# Editing a nanobody against a CarD-like protein

The target was a protein from Eubacteriales containing a CarD-like/TRCF RNAP-interacting domain.

Target sequence: MSKIKAGDIVGRKSHECDLYFKVMDIRTGEDGSDMAMLKGIDHRLIVFCPLDDLVKIRGTDIEAYWQEVFTRNIKQVKKIIERQEHEHAGNIARALGKINEKHD

Starting binder, a 118-residue nanobody: EVQLVESGGGLVQAGGSLRLSCAASGSTSGIGLMRWYRQAPGKQRELVASIRGLTVTNYVDSVKGRFTISRDNAENTLYLQMNSLKPEDTAVYYCWDRDSDDYDVHYWGQGTQVTVSS

Co-folded model of the target and the binder:
Amino acid sequence: MSKIKAGDIVGRKSHECDLYFKVMDIRTGEDGSDMAMLKGIDHRLIVFCPLDDLVKIRGTDIEAYWQEVFTRNIKQVKKIIERQEHEHAGNIARALGKINEKHD
Amino acid sequence: EVQLVESGGGLVQAGGSLRLSCAASGSTSGIGLMRWYRQAPGKQRELVASIRGLTVTNYVDSVKGRFTISRDNAENTLYLQMNSLKPEDTAVYYCWDRDSDDYDVHYWGQGTQVTVSS
């Protein structure tokens, strides 16, 4: 059974491991219990959590998580491109309307 | 948006086994948080098991050691293997997912009936 250490990728049991974090540091809390400073692996979130709320995430699950993040990012990029293409097409249509001879 | 279709329910004698399946389609992530719930007559719907990623699982105490949640990422299918079934496991079992873009939007299947006779 491996002990959680700095550098490990973990999830929080209390949140059903919905997000994955890198353990940045482990220090003793105010009550003497071990606390971990966590940094989100795909976003800028820093949290402090008791060590006993953490579960170590296996490499295959880490890889699958990155594929999920990549897929979501692609969806967001596609939405941005579609909005920009719609806006661009509208600009072109307006420009052509100003100089376009519709019966030519 | 996500569509969920459960299957695999039925009537089984106590001590028997069933494997439930939930086929997910639409904008699923394939490895996002998914859950099985159940609802017995006259009771509130309760969490049975959840899975995040491929191997991060959670179970209610009453099913630990008897039920196994799993998923097939390639087929977007969630499973619940139910062993050592007891009459108190009788319920409608529901698959649960949530929208990949808006975690406040939840999806439910229509449910599959599991009946365990004594």

The site combined a loop, running from Lys13 to Tyr20, with a helical surface carrying acidic Asp61 and Glu68 and basic Arg72, Lys75 and Lys79. Numbering is sequential along each chain and follows no antibody scheme.

All structures and binding outcomes were computed, and none was measured. Each design was made from the running best, initially the starting nanobody, and compared with it. Only improvements were carried forward.

## Design 1: G32R

Relative to the running best, G32R weakened the predicted association with the target. Gly32, in the binder's CDR1, only grazed the target's Glu68. Arginine might seem a natural partner for that acid, but the variant could not be placed reliably, leaving the loss unexplained.

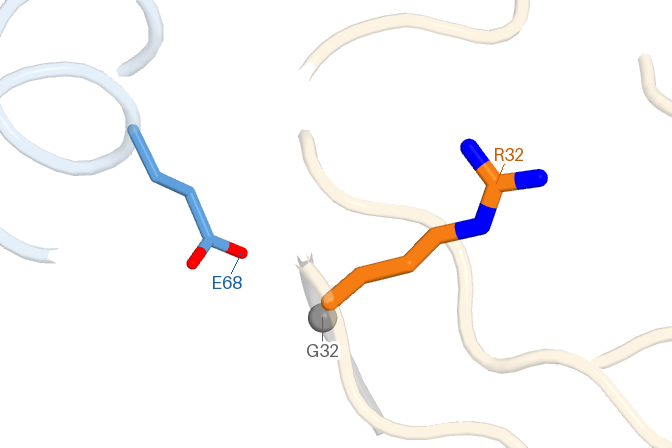
G32R near the target's Glu68, with the old side chain gray, the new one orange and target residues blue. Here and below, any dashes link polar atoms that lie close in one sampled model; the text follows the consensus of the predictions, so the two can differ.

## Design 2: T55V

The T55V mutant was predicted to bind less avidly than the running best. In CDR2, Thr55 packed against the target's Asp61 and hydrogen-bonded to it through both backbone and side chain. No dependable pose emerged with valine, which has a similar shape but no hydroxyl, suggesting that the polar group mattered.

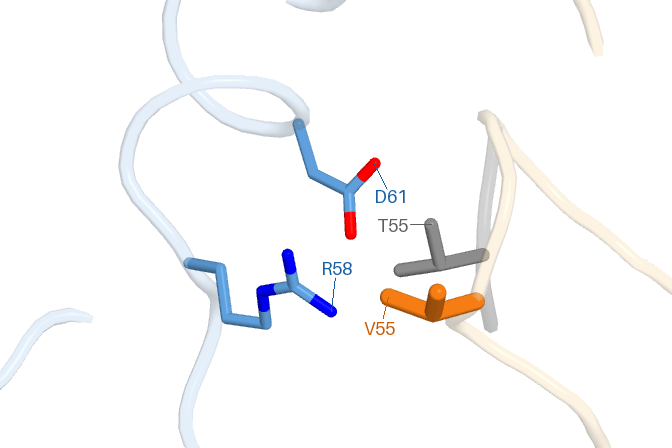
T55V with the target's Arg58 and Asp61.

## Design 3: S27Y

With S27Y, the modelled interaction was essentially undisturbed. Ser27 in CDR1 had no consistent contact, and tyrosine merely brushed the target's Lys75. The binder's Arg52 gained a hydrogen bond to the backbone of target Cys17, without evident benefit.

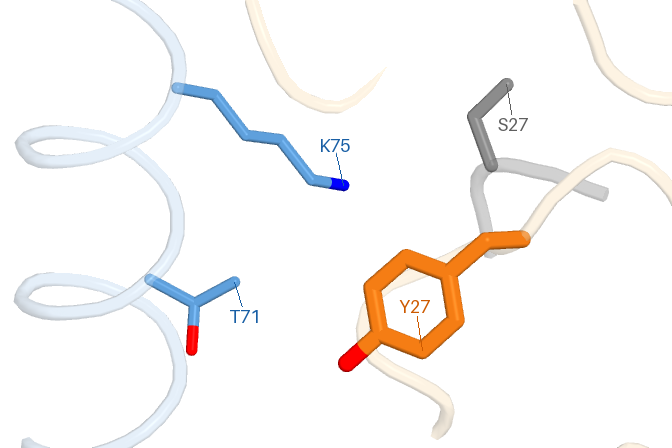
S27Y with the target's Thr71 and Lys75.

## Design 4: D101V

D101V raised predicted binding, and this design became the running best. In CDR3, Asp101 had formed a salt bridge with the target's Lys79, whereas valine packed against Arg72 and Lys75. Long basic side chains have nonpolar stems, which may have offered more than an exposed charge pair did.

Elsewhere, the binder's Arg52 gained a hydrogen bond to the Cys17 backbone and Tyr103 gained one to Glu68, while Ile31 lost its packing with Glu68 and Leu54 with Ala64.

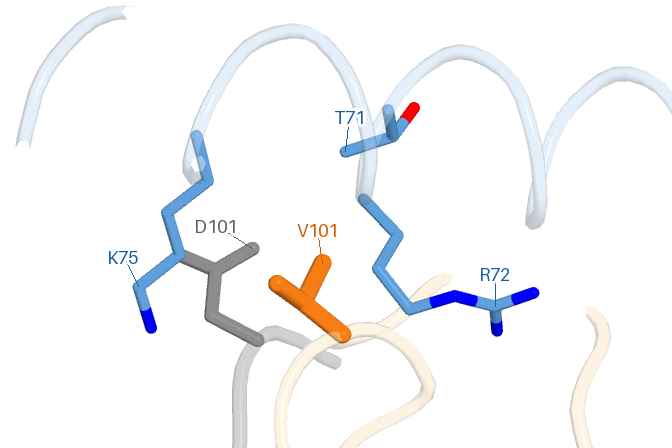
D101V with the target's Thr71, Arg72 and Lys75, the old binder laid onto the new pose.

## Design 5: R52E

Given R52E, the variant was expected to fall far short of the running best. Arg52 in CDR2 bridged both parts of the site, hydrogen-bonding to the target's backbone at Cys17 and Asp18, packing against those residues, Tyr20 and Tyr65, and forming a salt bridge with Glu68. Glutamate yielded no convincing complex, probably because it could not donate those bonds and brought negative charge to an acidic region.

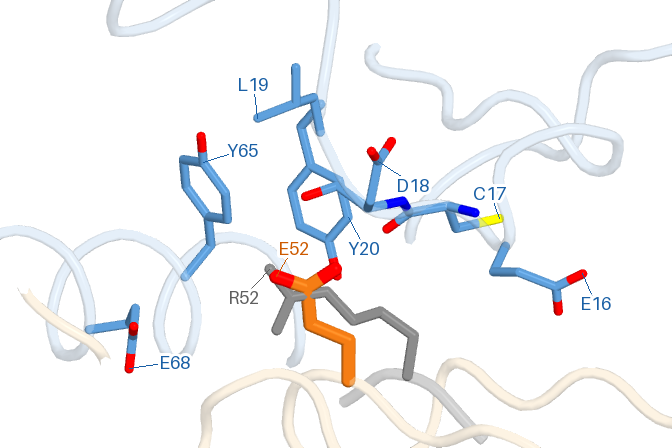
R52E with the target's Glu16 to Tyr20, Tyr65 and Glu68.

## Design 6: T55L and V101A

The binder with T55L and V101A was a weaker predicted hit than the running best and had no reliable pose. Leucine removed the CDR2 hydroxyl that bonded to the target's Asp61, while alanine shortened the CDR3 side chain lying against Arg72 and Lys75. Either could have been responsible.

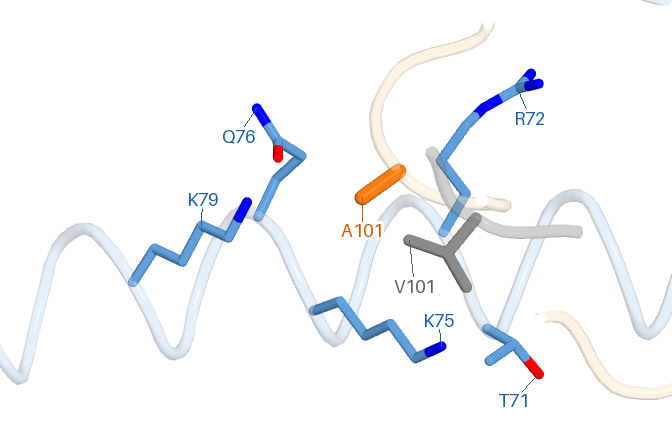
V101A with the target's Thr71, Arg72, Lys75, Gln76 and Lys79.

## Design 7: R35I

Relative to the running best, R35I strengthened the predicted association and was carried forward. Arg35 in CDR1 had formed a salt bridge with the target's Glu16, while isoleucine made no lasting contact.

New packing joined the binder's Leu33 to Asp18, framework Leu47 to Glu16, and Val56 to Asp61. The binder lost hydrogen bonds from Ser50 to Glu16 and from Tyr103 to Arg72, along with Arg52's packing on Cys17. Removing the long arginine may have let the surfaces settle together differently.

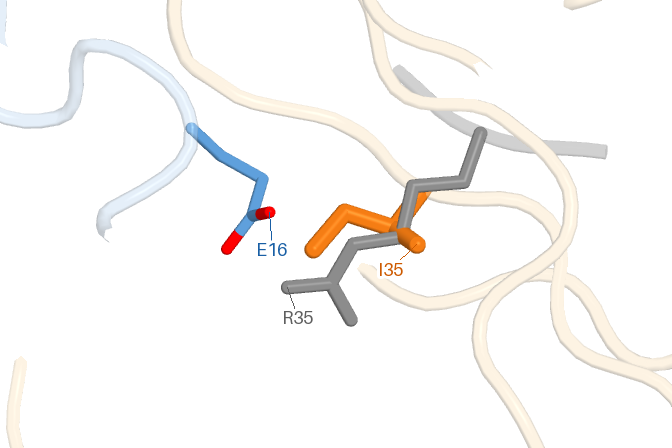
R35I with the target's Glu16.

## Design 8: L33Y

The L33Y mutant was expected to bind far less avidly than the running best. Leu33 in CDR1 rested against the target's Glu16 and Asp18. Tyrosine left the pose uncertain, perhaps because its long, hydroxyl-tipped ring fitted poorly against this loop.

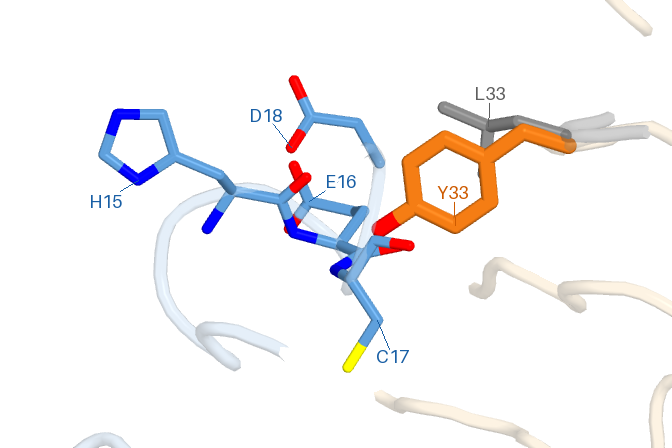
L33Y with the target's His15 to Asp18, the variant laid onto the earlier design's pose.

## Design 9: L54V

L54V left the computed interaction about the same. Leu54 in CDR2 packed against the target's Thr60 and hydrogen-bonded to Asp61 through its own backbone. Valine lost the packing but kept the bond, suggesting that the Thr60 contact contributed little.

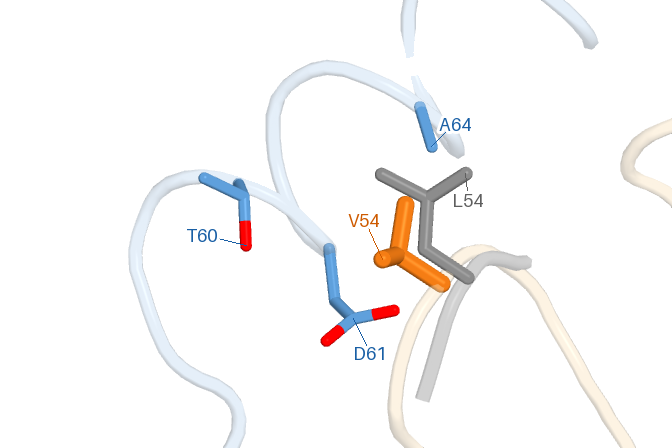
L54V with the target's Thr60, Asp61 and Ala64.

## Design 10: V101G

V101G sent predicted binding sharply down. By now, Val101 in CDR3 packed against the target's Lys75 and Gln76 and made a backbone hydrogen bond to Arg72. Glycine gave no trustworthy pose. It removes the packing surface and makes a loop more flexible, both plausible costs here.

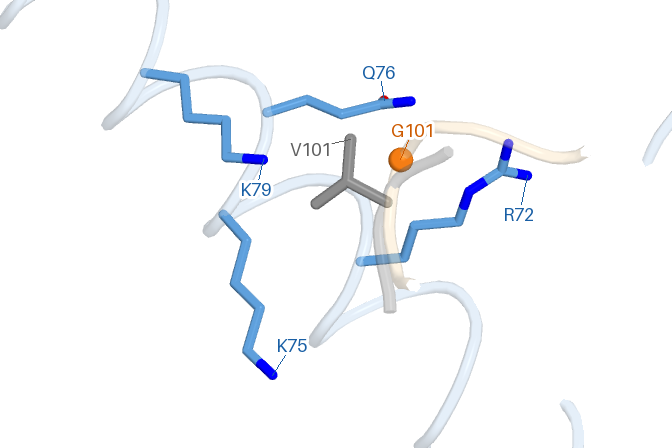
V101G with the target's Arg72, Lys75, Gln76 and Lys79, the variant laid onto the earlier design's pose.

## Design 11: G32R and N58Q

Given G32R and N58Q, the variant was expected to surpass the running best, and both edits were kept. In CDR1, Arg32 only skimmed the target's Glu68, as glycine had. In CDR2, Asn58 had scarcely reached Lys13 and Glu16, but the longer glutamine packed against Lys13 and hydrogen-bonded to its backbone. The binder's Arg52 also regained packing with Cys17.

The contacts pointed toward Gln58, and G32R alone had been unfavorable in the starting nanobody. Neither edit was tested alone in this background, however, so the gain belonged to the pair.

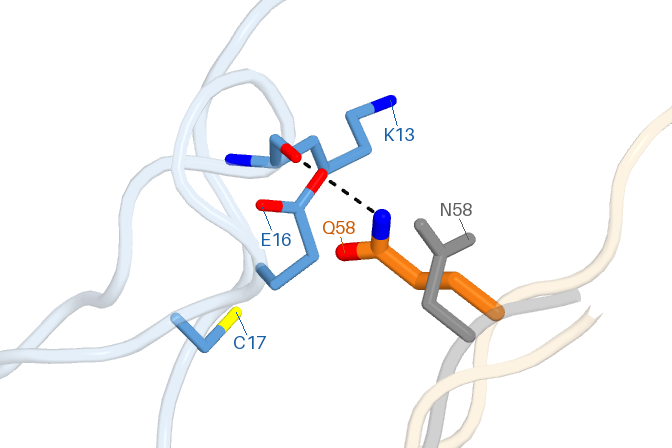
N58Q with the target's Lys13, Glu16 and Cys17.

## Design 12: Q58Y

The binder with Q58Y was a weaker predicted hit than the running best. Tyrosine lost glutamine's packing and hydrogen bond at the target's Lys13 and found no stable replacement. Arg98 in CDR3 also lost its hydrogen bond to the backbone of target Asp18. A flexible amide apparently suited this spot better than a rigid ring.

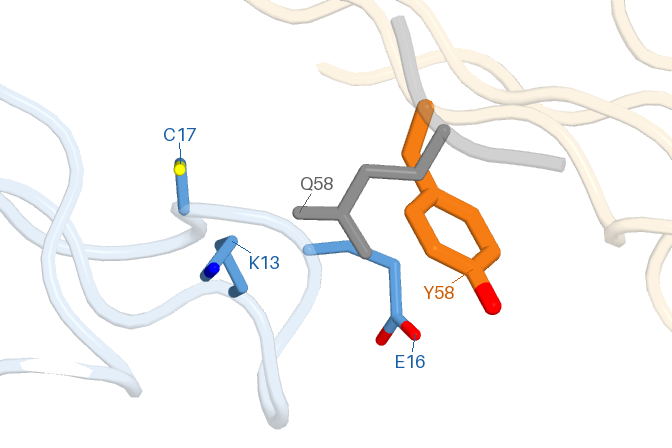
Q58Y with the target's Lys13, Glu16 and Cys17.

## Design 13: T28I and S100G

Together, T28I and S100G greatly weakened the predicted association. Thr28 in CDR1 had made only glancing contact with the target's Lys75, while Ser100 in CDR3 had hydrogen-bonded to it. Both hydroxyls disappeared, and no clear pose remained. Losing the serine's bond was a plausible cause, but the effects could not be separated.

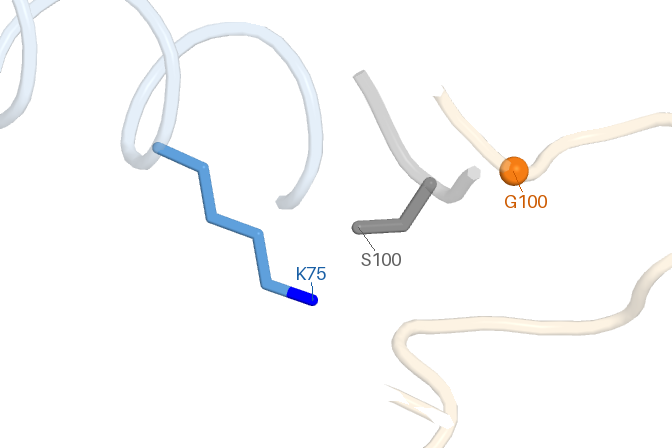
S100G with the target's Lys75, the variant laid onto the earlier design's pose.

## Design 14: R52D

The R52D mutant was predicted to bind much less avidly than the running best. Arg52 still linked the target's Cys17 and Asp18 backbone to Tyr65 and Glu68. Like glutamate, aspartate produced no credible complex, consistent with a need for reach, hydrogen-bond donors and positive charge.

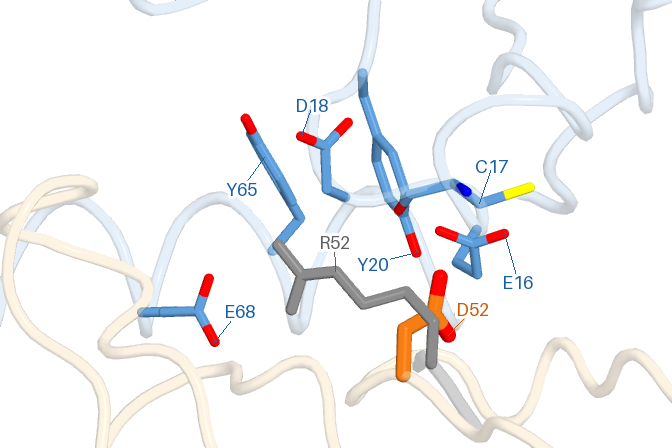
R52D with the target's Glu16, Cys17, Asp18, Tyr20, Tyr65 and Glu68, the variant laid onto the earlier design's pose.

## Design 15: L54V

With L54V, the modelled interaction was again largely undisturbed. In this newer background too, the CDR2 valine gave up contact with the target's Thr60 while retaining the backbone hydrogen bond to Asp61, which needs no particular side chain.

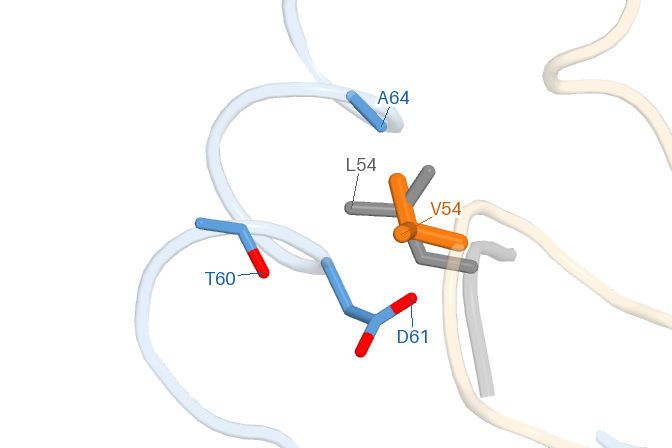
L54V with the target's Thr60, Asp61 and Ala64.

## Design 16: R98Y

R98Y brought predicted binding far below the running best. Arg98 in CDR3 hydrogen-bonded to the backbone of the target's Asp18, and the tyrosine variant could not be positioned with confidence. The ring probably could not reproduce arginine's flexible reach or its attraction to the acidic loop.

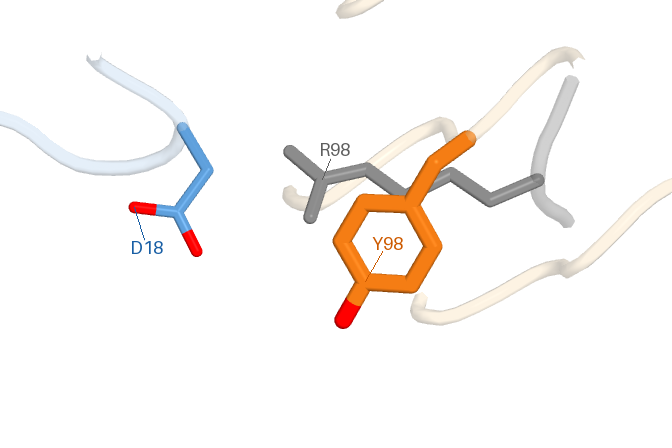
R98Y with the target's Asp18, the variant laid onto the earlier design's pose.

## Design 17: Y103F

Given Y103F, the variant was expected to fall well short of the running best. Tyr103 in CDR3 packed against the target's Leu19 and Arg72, and phenylalanine gave no settled pose. Since the ring was preserved, those contacts did not explain the large loss. The hydroxyl had bonded to Arg72 and Glu68 in earlier designs and may still have had a role.

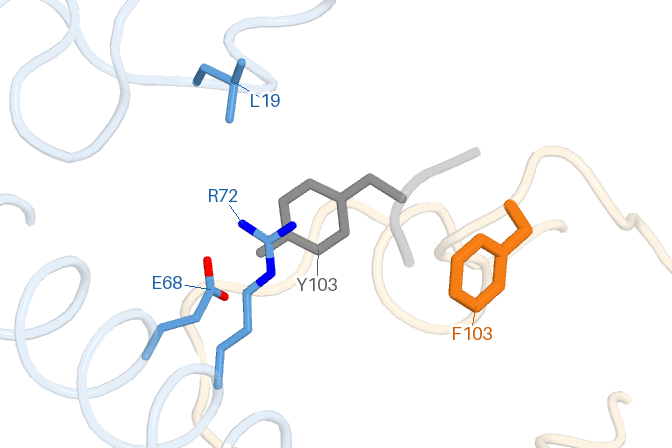
Y103F with the target's Leu19, Glu68 and Arg72, the variant laid onto the earlier design's pose.

## Design 18: S50G

The binder with S50G was a much weaker predicted hit, with no well-defined pose. Ser50 in CDR2 had packed against the target's Glu16. Glycine removed that small contact and may also have loosened the strand leading to the binder's Arg52.

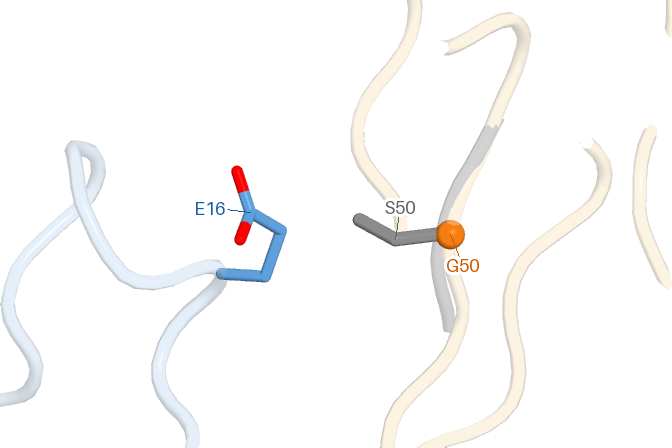
S50G with the target's Glu16, the variant laid onto the earlier design's pose.

## Design 19: S27G and L33F

Relative to the running best, S27G with L33F markedly weakened the predicted association. In CDR1, glycine lost the hydrogen bond that Ser27 now made to the target's Lys75, while Phe33 kept leucine's contacts with Glu16 and Asp18. The binder also lost Ser50's packing on Glu16, Arg52's on Cys17, and Arg98's bond to the Asp18 backbone. A ring at position 33 may have displaced the target loop, in keeping with L33Y, but neither edit was isolated.

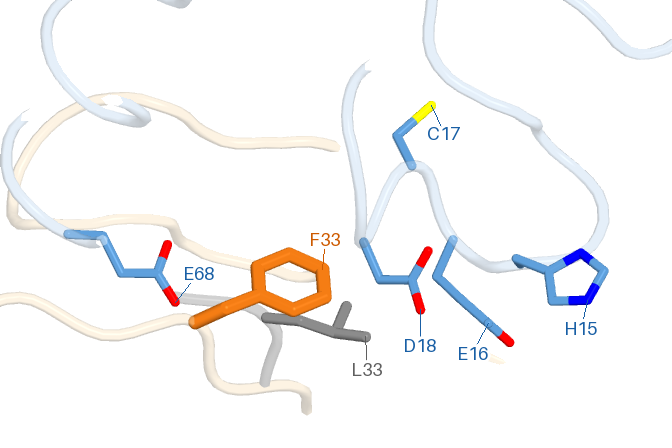
L33F with the target's His15 to Asp18 and Glu68.

## The final design

The overall best was design 11, carrying G32R, R35I, N58Q and D101V. Its predicted binding was far better than that of the start, although the modelled interface was only moderately confident.

Final sequence: EVQLVESGGGLVQAGGSLRLSCAASGSTSGIRLMIWYRQAPGKQRELVASIRGLTVTQYVDSVKGRFTISRDNAENTLYLQMNSLKPEDTAVYYCWDRDSVDYDVHYWGQGTQVTVSS

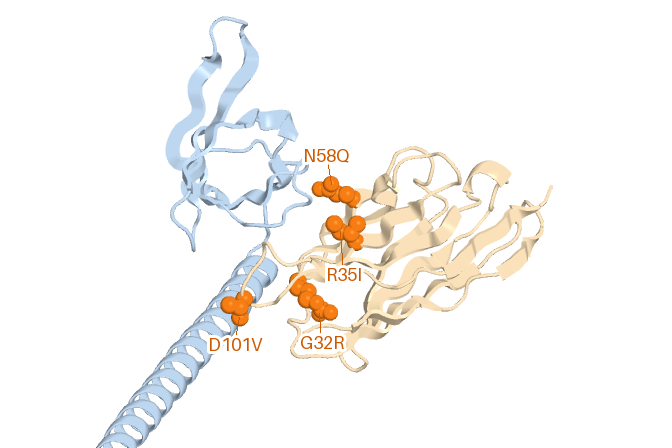
The final complex, with the target pale blue, the binder pale orange and side chains that differ from the start as orange spheres.

## What this target wants from a binder

At the target's acidic loop, the predictions favored the binder's Arg52 and Arg98 as long, positive donors to the backbone, with Arg52 also reaching Glu68. They favored Leu33 and Ser50 against Glu16, and a flexible amide at position 58 near Lys13, with Gln58 gained alongside Arg32.

Along the helical surface, they favored the hydroxyl of Thr55 at Asp61, a compact hydrophobic Val101 against Lys75 and Gln76, and Tyr103 beside Arg72. Ser27 and Ser100 bonded to Lys75, though their loss was tested only in pairs. Position 54 accepted leucine or valine.

The predictions argued against acids at binder position 52, tyrosine at 33, 58 or 98, glycine at 50 or 101, and removing the hydroxyl at 55 or 103. Salt bridges were not always worth keeping: uncharged, branched side chains were favored over the charged originals at both 35 and 101.